# Reviewing a nanobody interface on a SnoaL-like domain from Nocardioides

The target is a SnoaL-like domain-containing protein from Nocardioides, and the binder is a nanobody of 117 residues. All structures here are models, and whether a swap strengthens, weakens or preserves binding is likewise computed, not measured.

Target sequence: MDDPVVAQLAAYNAHDVDGFVACYAVDAVVTSGDGRSLMTGHAEMRDAYSRLFAHHADVHADVIERLCERDWVVDHERVLTGGETTGYVVAYQVRDGVISRVVILGD

Starting binder sequence: QVQLQESGGGLVQPGGSLRLSCAASGSSVSNYDAGWYRQAPGKQREPVAISEIGGPPEYAEPVKGRFTISRDNAQNKVYLQMNSLKPEDTAVYYCWLKGLGIFRTSWGQGTQVTVSS

Computed backbone of the complex, before any changes:
């Protein structure tokens, strides 16, 4: 997988849960900016995103700006869900061709 | 960001009824899983009722058959109808919302319910 952050965005916007989860390490950890764990691993991610896509057919993320340094990608995202748009800053750590960590800043 | 305000608490005699209201602003309740927790003095918060999007409501065993969670999407509110109230229902009641794919639970400030003769 050449760029798992680009690939996971494409899968997200296609509402492709399997394609989305495949971009992540099996033990990937998603945390908030204050360090709280939000999700760990494929099973939790599959459950959360299956529910999201099933209940919000309009969900769509746009990347406004992307910064890259070493094994980190930081995206400013705007995400439409249920007719409402929310901004996020999301940091992704890529190791061994998959996303190993996510830190979600802002909401 | 969604902000929550509970109301409808008060003092009621055993056997009485109250309806708690949770007014949301900043976002639509229709986009969220919703629920109610309560906290009695000296105890941890405990779940009372849960309304997940797309699923049936679920209730803690002590309140089944007596409490009903519901939503009014037009007024952007979540309700807890409490019937056949007992002294052990005395607690501060908190509403909460958790978005699908949103990684944060929002809580209200709480409303006091006191069931006493």
């Amino acid at each position: 997988m050449d760029d798992p952050v680009v690939a996971q965005l494409a899968a997200y916007n296609a509402h492709d849960v399997d394609g989305f989860v495949a971009c992540y390490a099996v033990d990937a950890v998603v945390t908030s900016g204050d360090g709280r764990s939000l999700m760990t691993g494929h099973a939790e991610m599959r459950d959360a995103y299956s529910r999201l896509f099933a209940h919000h057919a309009d969900v769509h993320a746009d990347v406004i700006e992307r910064l890259c340094e070493r094994d980190w990608v930081v995206d400013h995202e705007r995400v439409l869900t249920g007719g409402e748009t929310t901004g996020y800053v999301v940091a992704y750590q890529v190791r061994d061709g998959v996303i190993s960590r996510v830190v979600i800043l802002g909401d | 960001q969604v902000q929550l305000q509970e109301s409808g608490g008060g003092l009621v005699q055993p056997g009485g009824s109250l309806r708690l209201s949770c007014a949301a602003s900043g976002s639509s309740v229709s986009n969220y899983d919703a629920g109610w927790y309560r906290q009695a003095p000296g105890k941890q918060r405990e779940p009372v009722a849960i309304s997940e999007i797309g699923g049936p409501p679920e209730y803690a065993e002590p309140v089944k058959g007596r409490f009903t969670i519901s939503r009014d999407n037009a007024q952007n509110k979540v309700y807890l109808q409490m019937n056949s109230l007992k002294p052990e229902d005395t607690a501060v009641y908190y509403c909460w919302l958790k978005g699908l794919g949103i990684f944060r639970t929002s809580w209200g400030q709480g409303t006091q319910v006191t069931v006493s003769s």

Numbering runs sequentially along each chain, not by an antibody scheme.

The site poses a mixed chemical problem. Target residues Leu38, Met39 and Ile104 offer a greasy strand surface, while Arg51, Glu84 and Asp47 bring charge, and His55 and His56 add polar rings. A binder has to bury oil in one place and satisfy charge a short distance away.

The starting nanobody does some of both. In CDR3, its Phe103 lies against Leu38, Met39 and Ile104, and its Leu100 covers Arg51, Leu52, His55 and His56. In CDR2, Ile53 rests on His55 and hydrogen-bonds through its backbone to Arg51. In CDR1, Asp33 forms a salt bridge with Arg51, Ser27 and Ser28 hydrogen-bond to Glu84, and Asn31 reaches His56 and the backbone of Gly82.

## 1. p.Gly101Val and p.Thr105Glu

Both swaps fall in CDR3. Gly101 only grazes target Leu52, and Thr105 has no lasting contact with the target. What might side chains with more to offer do here?

The pair likely makes the nanobody a much tighter binder than the starting design, by prediction, and both swaps enter the working design. Val101 now sits against target Val79, while Glu105 forms a salt bridge with target Arg36. Nearby, Ile102 gains Tyr88 and Phe103 gains Ala48 and Tyr49, though Asn31 loses its bond to Gly82. A plausible reason is that a greasy group and a negative charge each meet a matching partner; their shares cannot be separated.

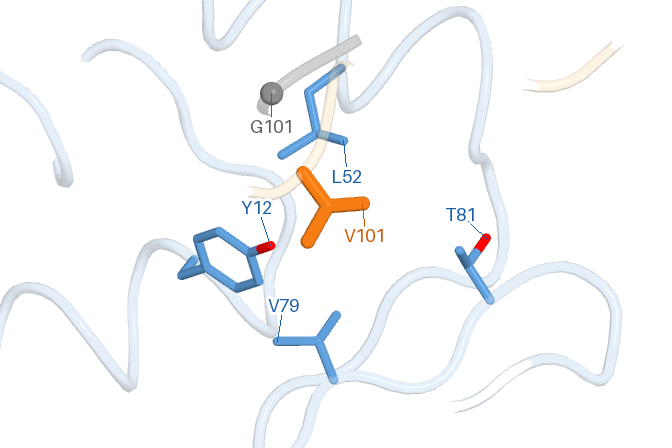
Position 101 of the binder in close-up, with the old glycine in gray, the new valine of p.Gly101Val in orange, and target residues including Val79 and Leu52 in blue. The close-ups each come from a single predicted structure, whose polar contacts are dashed; a bond that most other predictions lack is treated as absent in the text.

## 2. p.Leu100Arg and p.Phe103Tyr

In the working design, Leu100 covers target Arg51, Leu52 and His56. Phe103 nestles among Leu38, Met39, Ala48, Tyr49 and Ile104. This candidate puts a positive charge at the first position and a hydroxyl on the ring at the second.

Against the target, the double swap is predicted to perform far worse than the working design, and neither change is kept. The model gives no trustworthy placement of the binder, so there are no new contacts to read. One possible reason is that both swaps add polarity where the binder had been burying greasy surface.

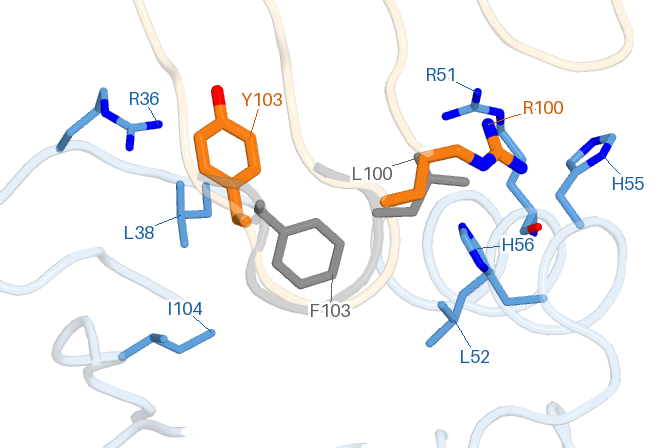
The swaps p.Leu100Arg and p.Phe103Tyr laid onto the earlier design's pose, near target residues Arg51, Leu52, Leu38 and Ile104.

## 3. p.Ser28Lys and p.Gly55Arg

Ser28, in CDR1, lightly brushes target Glu84. Gly55, in CDR2, makes no lasting contact. Both swaps introduce positive charge.

In comparison to the working design, this candidate shows a predicted gain in affinity for the target, of clear but not dramatic size, and both swaps carry forward. Lys28 lies along Glu84 and bonds to it through its backbone. Arg55 forms a salt bridge with target Asp47, although it also sits close to the like-charged Arg51. Asn31 now bonds to Glu84 and the backbone of Gly82, while Leu100 gives up Arg51 and His56. The gain may come from placing positive charge near acidic target residues.

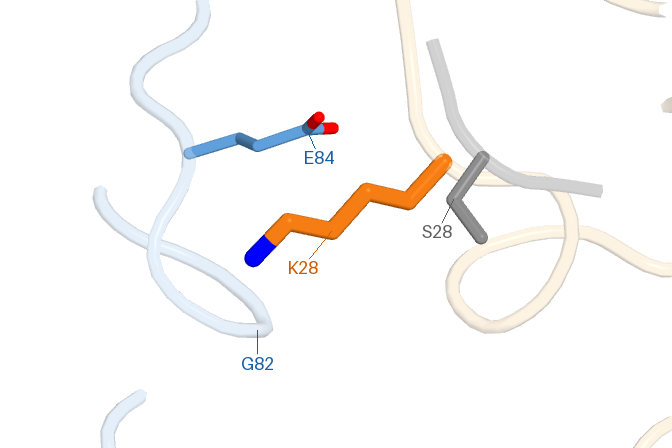
The swap p.Ser28Lys in CDR1, beside target residues Gly82 and Glu84.

## 4. p.Arg55His and p.Phe103Asn

Arg55 holds its salt bridge with target Asp47 and lies against Arg51. Phe103 covers Leu38, Met39, Ala48 and Ile104. The candidate shortens the first side chain and replaces the aromatic second one with a small polar group.

The pair likely makes a much looser binder than the working design, according to the prediction, and is dropped. His55 merely grazes Arg51, and Asn103 finds no stable partner. Val101 shifts from Val79 towards Tyr49 and Leu52. Asparagine is probably too small and polar to cover the greasy surface phenylalanine occupied, but the loss of Asp47's partner may matter too.

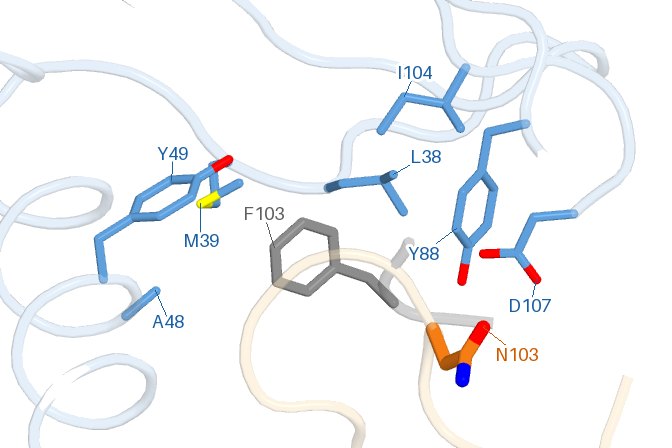
The swap p.Phe103Asn in CDR3, near target residues Leu38, Met39, Ala48 and Ile104.

## 5. p.Ser30Ala and p.Leu100Val

Ser30, in CDR1, has a faint contact with target His56. Leu100 rests on Leu52. Both swaps are conservative in size, and both new residues are nonpolar.

Against the target, this form is expected to perform worse than the working design, by a plain margin, so it is not adopted. Ala30 still has only its faint contact, and Val100 still rests on Leu52. The listed loss is Asn31's packing against His56. Valine's shorter side chain may fill the space less well, but the contacts explain little of the result.

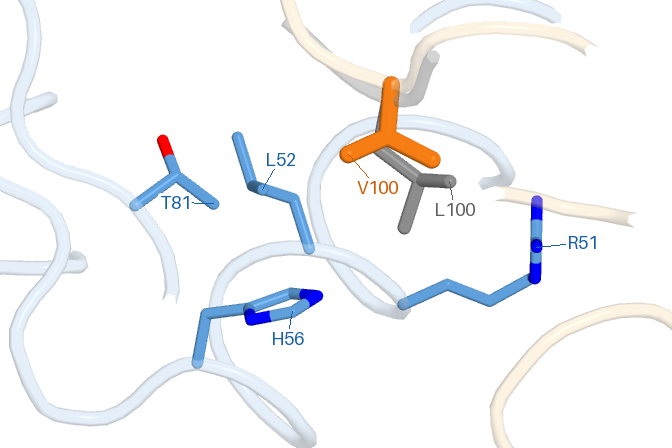
The swap p.Leu100Val in CDR3, with target residues Leu52, His56 and Arg51 nearby.

## 6. p.Arg55Tyr and p.Phe103Ile

Arg55 again starts with its salt bridge to target Asp47, and Phe103 with its cover over Leu38, Met39, Ala48 and Ile104. Here position 55 trades charge for an aromatic ring, while position 103 trades its ring for a branched greasy chain.

In comparison to the working design, the binder carrying both swaps shows a large predicted loss of affinity, and the working design stands. No dependable pose emerges, so the new contacts are unknown. Isoleucine is greasy but lacks a flat ring, which suggests that oiliness alone may not suffice at 103; the lost charge at 55 remains an equally open explanation.

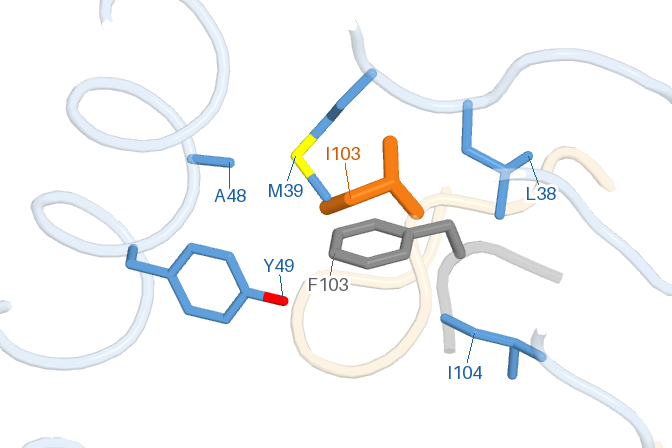
The swap p.Phe103Ile in CDR3, surrounded by target residues Leu38, Met39, Tyr49 and Ile104.

## 7. p.Ser27Asp and p.Phe103Glu

Ser27, in CDR1, hydrogen-bonds to target Glu84 through its side chain. Phe103 keeps its place over Leu38, Met39, Ala48 and Ile104. Both swaps bring in negative charge.

The double swap likely makes the binder far looser than the working design, in the model's estimate, and is discarded. Its pose cannot be trusted. The chemistry looks unfavorable on both sides: Asp27 would face an acidic glutamate, and Glu103 would put charge against greasy residues.

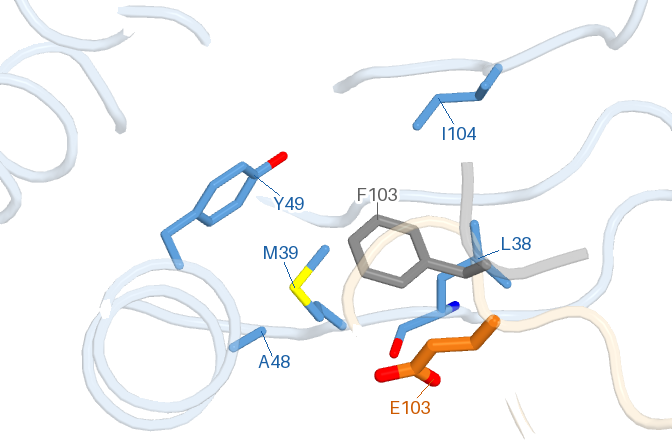
The swap p.Phe103Glu in CDR3, near target residues Leu38, Met39, Ala48 and Ile104.

## 8. p.Ser27Phe and p.Arg104Lys

Ser27 has its hydrogen bond to target Glu84, and Arg104, in CDR3, has a salt bridge with target Asp107. One swap replaces a small polar group with a large ring; the other preserves positive charge.

Against the target, this candidate is predicted to perform far worse than the working design, which remains unchanged. Lys104 keeps the salt bridge, but Phe27 scarcely meets Glu84. Val101 also leaves Val79, Thr81 and Tyr88 for Tyr49 and Leu52. Phenylalanine's inability to replace serine's side-chain hydrogen bond may contribute.

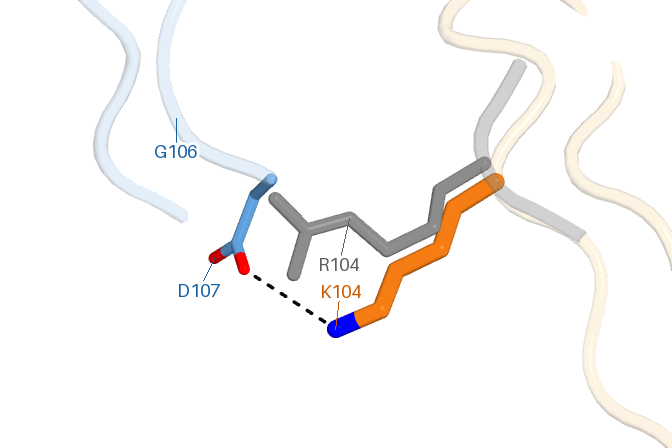
The swap p.Arg104Lys in CDR3, beside target residues Gly106 and Asp107.

## 9. p.Arg55Gly and p.Val101Pro

Arg55 pairs with target Asp47, and Val101 lies against Val79, Thr81 and Tyr88. The candidate removes the side chain at 55 and puts a rigid proline at 101.

In comparison to the working design, it shows a large predicted loss of affinity for the target, and neither swap is retained. Gly55 has no lasting contact. Pro101 keeps Val79 and Tyr88, but neighboring Phe103 loses Leu38 and Ile104 while gaining Tyr49. Losing the charge opposite Asp47 is one likely cost, though proline's effect on the loop cannot be ruled out.

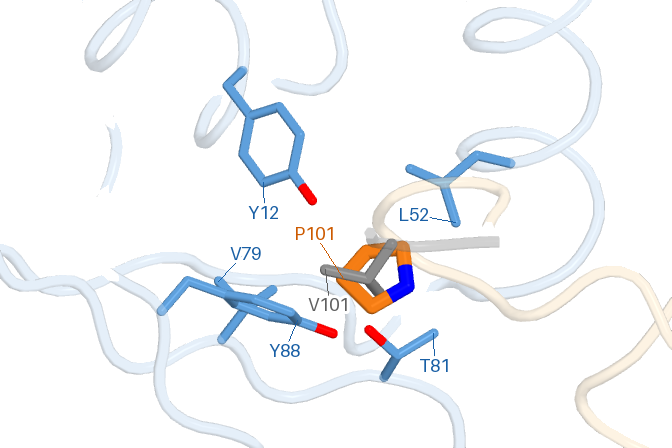
The swap p.Val101Pro in CDR3, near target residues Val79, Thr81 and Tyr88.

## 10. p.Ser30Gly and p.Arg55Tyr

Ser30 makes its faint contact with target His56. Arg55 spans Asp47 and Arg51. Tyrosine returns at position 55, this time beside a glycine swap in CDR1.

The pair likely makes a looser binder than the working design, by a plain predicted margin, and is set aside. Gly30 has no steady contact. Tyr55 still lies against Arg51, but the salt bridge to Asp47 is gone. An uncharged ring cannot replace that ionic pairing, which may account for part of the loss.

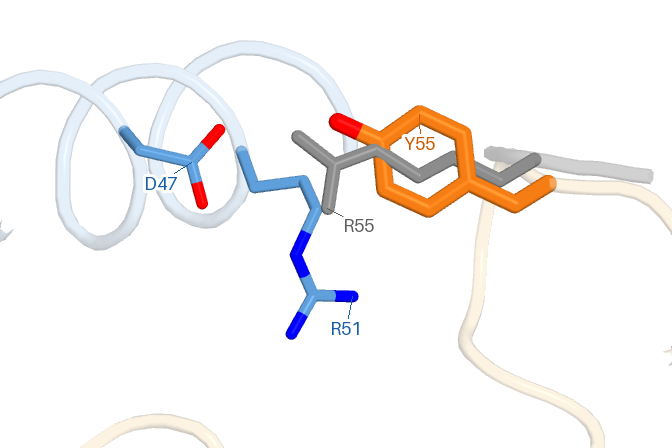
The swap p.Arg55Tyr in CDR2, beside target residues Asp47 and Arg51.

## 11. p.Ser30Tyr and p.Leu100Asn

Ser30 offers little beyond its touch on target His56, while Leu100 rests on Leu52. The candidate adds a large aromatic side chain in CDR1 and a polar one in CDR3.

Against the target, it is predicted to perform far worse than the working design, and both swaps are left behind. Tyr30 does gain contacts: it covers His55 and His56 and forms hydrogen bonds with His55. Yet Asn100 only skims Leu52, and Asp33 loses its salt bridge with Arg51. Asparagine's polarity is a poor match for leucine, so new contacts at 30 may not repay losses elsewhere.

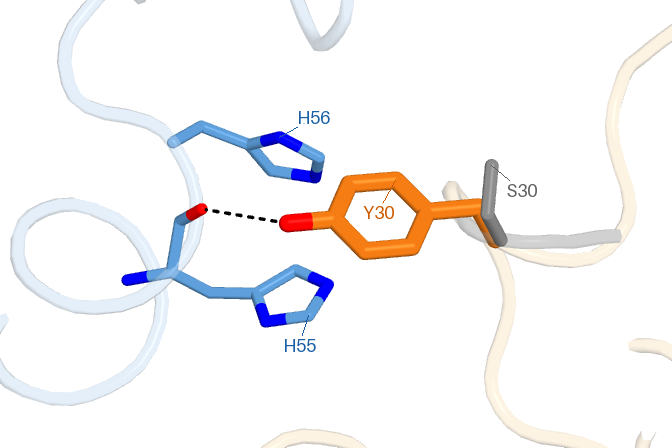
The swap p.Ser30Tyr in CDR1, with target residues His55 and His56.

## 12. p.Asn31Tyr and p.Asp33Glu

Asn31 touches target His56 and Gly82, and its side chain bonds to Glu84 and the backbone of Gly82. Asp33 forms its salt bridge with Arg51. One swap adds a bulky ring; the other lengthens an acid without changing its charge.

In comparison to the working design, this double swap shows a large predicted loss of affinity, so nothing carries forward. The pose is too uncertain to interpret. Both new side chains are larger, and the added bulk may be hard to fit, but no contact evidence settles the matter.

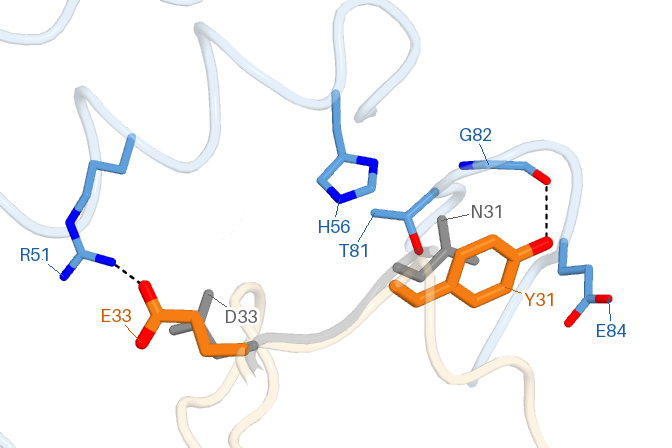
The swaps p.Asn31Tyr and p.Asp33Glu in CDR1, near target residues Arg51, His56 and Glu84.

## 13. p.Asn31Leu and p.Pro57Ile

Asn31 starts with the same contacts to target His56, Gly82 and Glu84. Pro57, in CDR2, touches nothing steadily. Leucine would give up the side-chain hydrogen bonds at 31.

The pair likely makes a tighter binder than the working design, with a clear predicted gain, and both swaps are carried forward. Leu31 covers His56 and Gly82 and bonds to His56 through its backbone. Leu100 regains His56, while Arg104 loses its salt bridge with Asp107. Ile57 still has no lasting contact. Greasy contact at 31 may outweigh the lost polar bonds, though the contribution of Ile57 is untested.

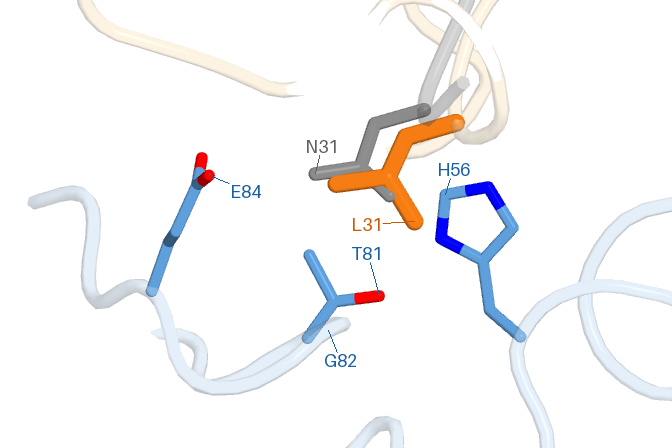
The swap p.Asn31Leu in CDR1, beside target residues His56, Gly82 and Glu84.

## 14. p.Ile53Gln and p.Phe103Met

Ile53 rests on target His55 and bonds to Arg51 through its backbone. Phe103 covers Leu38, Met39, Tyr49 and Ile104. Glutamine brings polarity to the first position; methionine offers a flexible greasy chain at the second.

Against the target, this form is expected to perform far worse than the working design, and it is rejected. No reliable pose is available. Glutamine's polarity may suit His55's surroundings less well than isoleucine, while methionine lacks the aromatic ring; the two effects cannot be told apart.

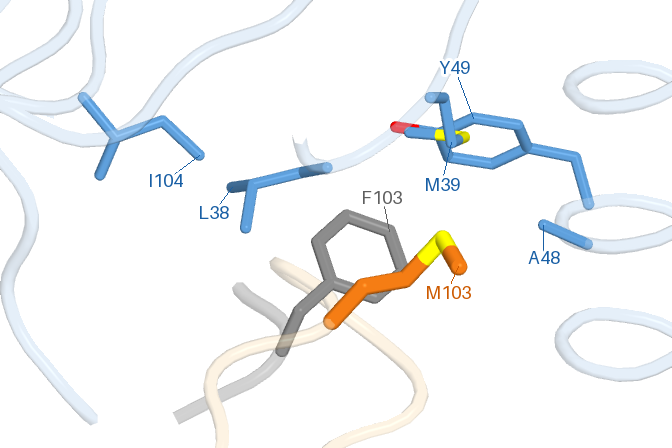
The swap p.Phe103Met in CDR3, near target residues Leu38, Met39, Tyr49 and Ile104.

## 15. p.Asp33Glu and p.Phe103Leu

Asp33 has its salt bridge with target Arg51, and Phe103 its cover over Leu38, Met39, Tyr49 and Ile104. Both swaps keep the broad character of the original: acid for acid, greasy for greasy.

In comparison to the working design, the candidate shows a large predicted loss of affinity for the target, and neither swap stays. Glu33 preserves the salt bridge, but Leu103 finds no stable contact. Leu31 loses Gly82 and its backbone bond to His56. Leucine's smaller, nonaromatic side chain may be unable to hold phenylalanine's place.

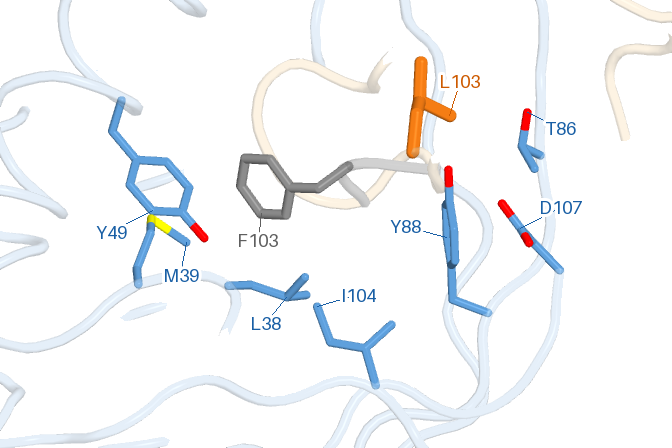
The swap p.Phe103Leu in CDR3, with target residues Leu38, Met39, Tyr49 and Ile104.

## 16. p.Gly26Asp and p.Asp33Ser

Gly26, in CDR1, just touches target Glu84. Asp33 forms its salt bridge with Arg51. The candidate adds an acid at one position and removes one at the other.

The double swap likely makes a much looser binder than the working design, by prediction, and is not kept. Neither Asp26 nor Ser33 has a steady contact, and Leu31 again loses its backbone bond to His56. Serine has no charge with which to pair Arg51, a probable contributor to the loss.

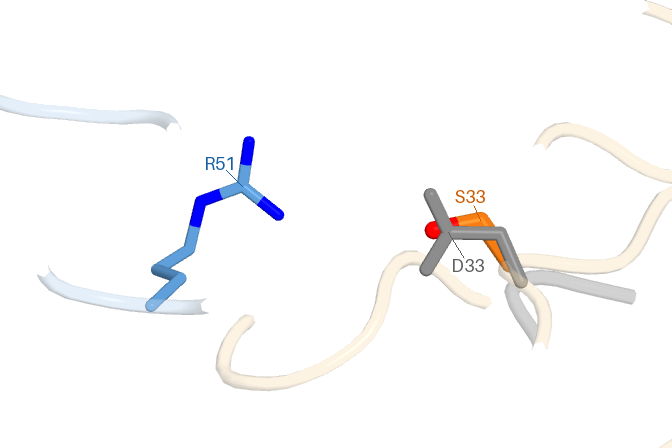
The swap p.Asp33Ser in CDR1, facing target residue Arg51.

## 17. p.Leu31Asn and p.Arg55Gly

Leu31 covers target His56 and Gly82, and Arg55 pairs with Asp47. This candidate restores the starting residue at both positions while leaving the other adopted swaps in place.

Against the target, it is predicted to perform far worse than the working design, so leucine and arginine remain. Asn31 touches His56 and bonds to Glu84, but Gly55 has no steady partner. The binder's Glu52 now forms a salt bridge with Arg51, yet this does not rescue the prediction. Losing greasy cover at 31 and charge at 55 together is a reasonable explanation.

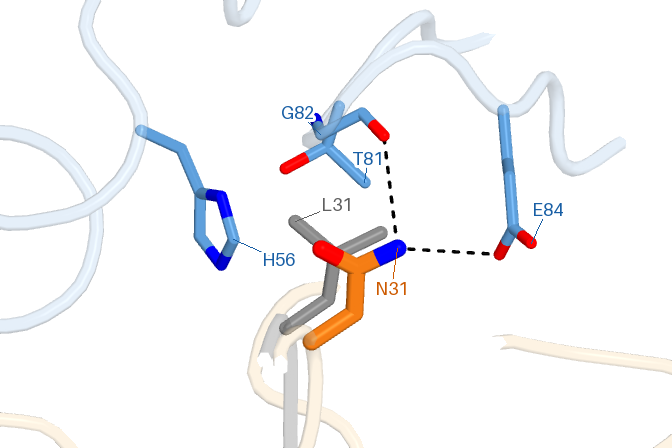
The swap p.Leu31Asn in CDR1, near target residues His56, Gly82 and Glu84.

## 18. p.Gly54Ser and p.Leu100Ser

Gly54, in CDR2, brushes target His55. Leu100 covers Leu52 and His56. Both positions receive a small polar side chain.

In comparison to the working design, the binder carrying these swaps shows a large predicted loss of affinity, and both are refused. The pose is not dependable. Serine is smaller and more polar than leucine, so poorer cover of Leu52 is a likely factor, with the effect of Ser54 unresolved.

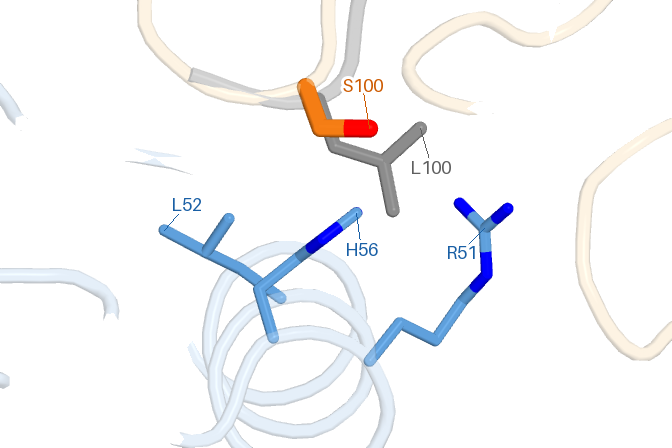
The swap p.Leu100Ser in CDR3, beside target residues Arg51, Leu52 and His56.

## The resulting design

The best design overall is the one formed at candidate 13. It carries p.Ser28Lys, p.Asn31Leu, p.Gly55Arg, p.Pro57Ile, p.Gly101Val and p.Thr105Glu, and is predicted to bind far better than the start.

Final binder sequence: QVQLQESGGGLVQPGGSLRLSCAASGSKVSLYDAGWYRQAPGKQREPVAISEIGRPIEYAEPVKGRFTISRDNAQNKVYLQMNSLKPEDTAVYYCWLKGLVIFRESWGQGTQVTVSS

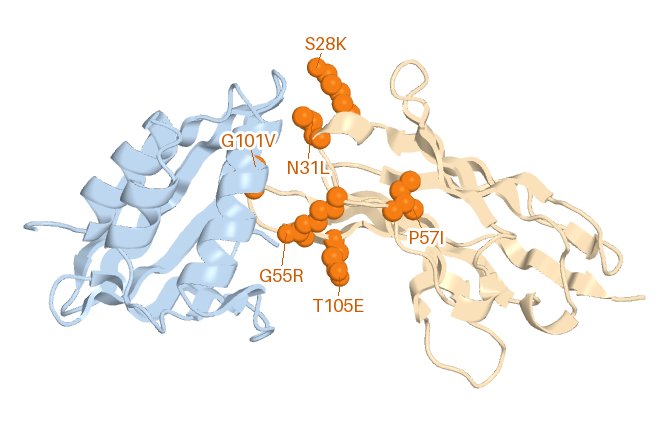
The whole modelled complex, with the target in pale blue, the binder in pale orange, and the side chains that differ from the start as orange spheres.

## What this target wants from a binder

The predictions favor a phenylalanine at binder position 103, set against target Leu38, Met39, Tyr49 and Ile104. Tyrosine, asparagine, isoleucine, glutamate, methionine and leucine all fare far worse there, though always alongside a second swap. Leucine at 100 is the next greasy anchor, over Leu52 and His56; arginine, valine, asparagine and serine all lose in pairs. Valine at 101 is a sensible choice against Val79, with proline best avoided.

Charge belongs around this greasy core. An acid at 33 answers Arg51: serine loses the contact, and glutamate keeps it in one model but never appears in an improved design. Arginine at 55 answers Asp47, and histidine, tyrosine and glycine there all accompany losses. Lysine at 28 suits the neighborhood of Glu84, while Ser27 is better left alone than made acidic or bulky.

At 31, leucine is favored over asparagine, and tyrosine fares poorly, again in combinations. Position 30 shows that extra contacts do not guarantee a better prediction. The roles of Ile57 and Glu105 remain unclear: the former has no steady contact, and the latter's bond to Arg36 is absent from the final interface. Testing these swaps singly would resolve much of the remaining doubt.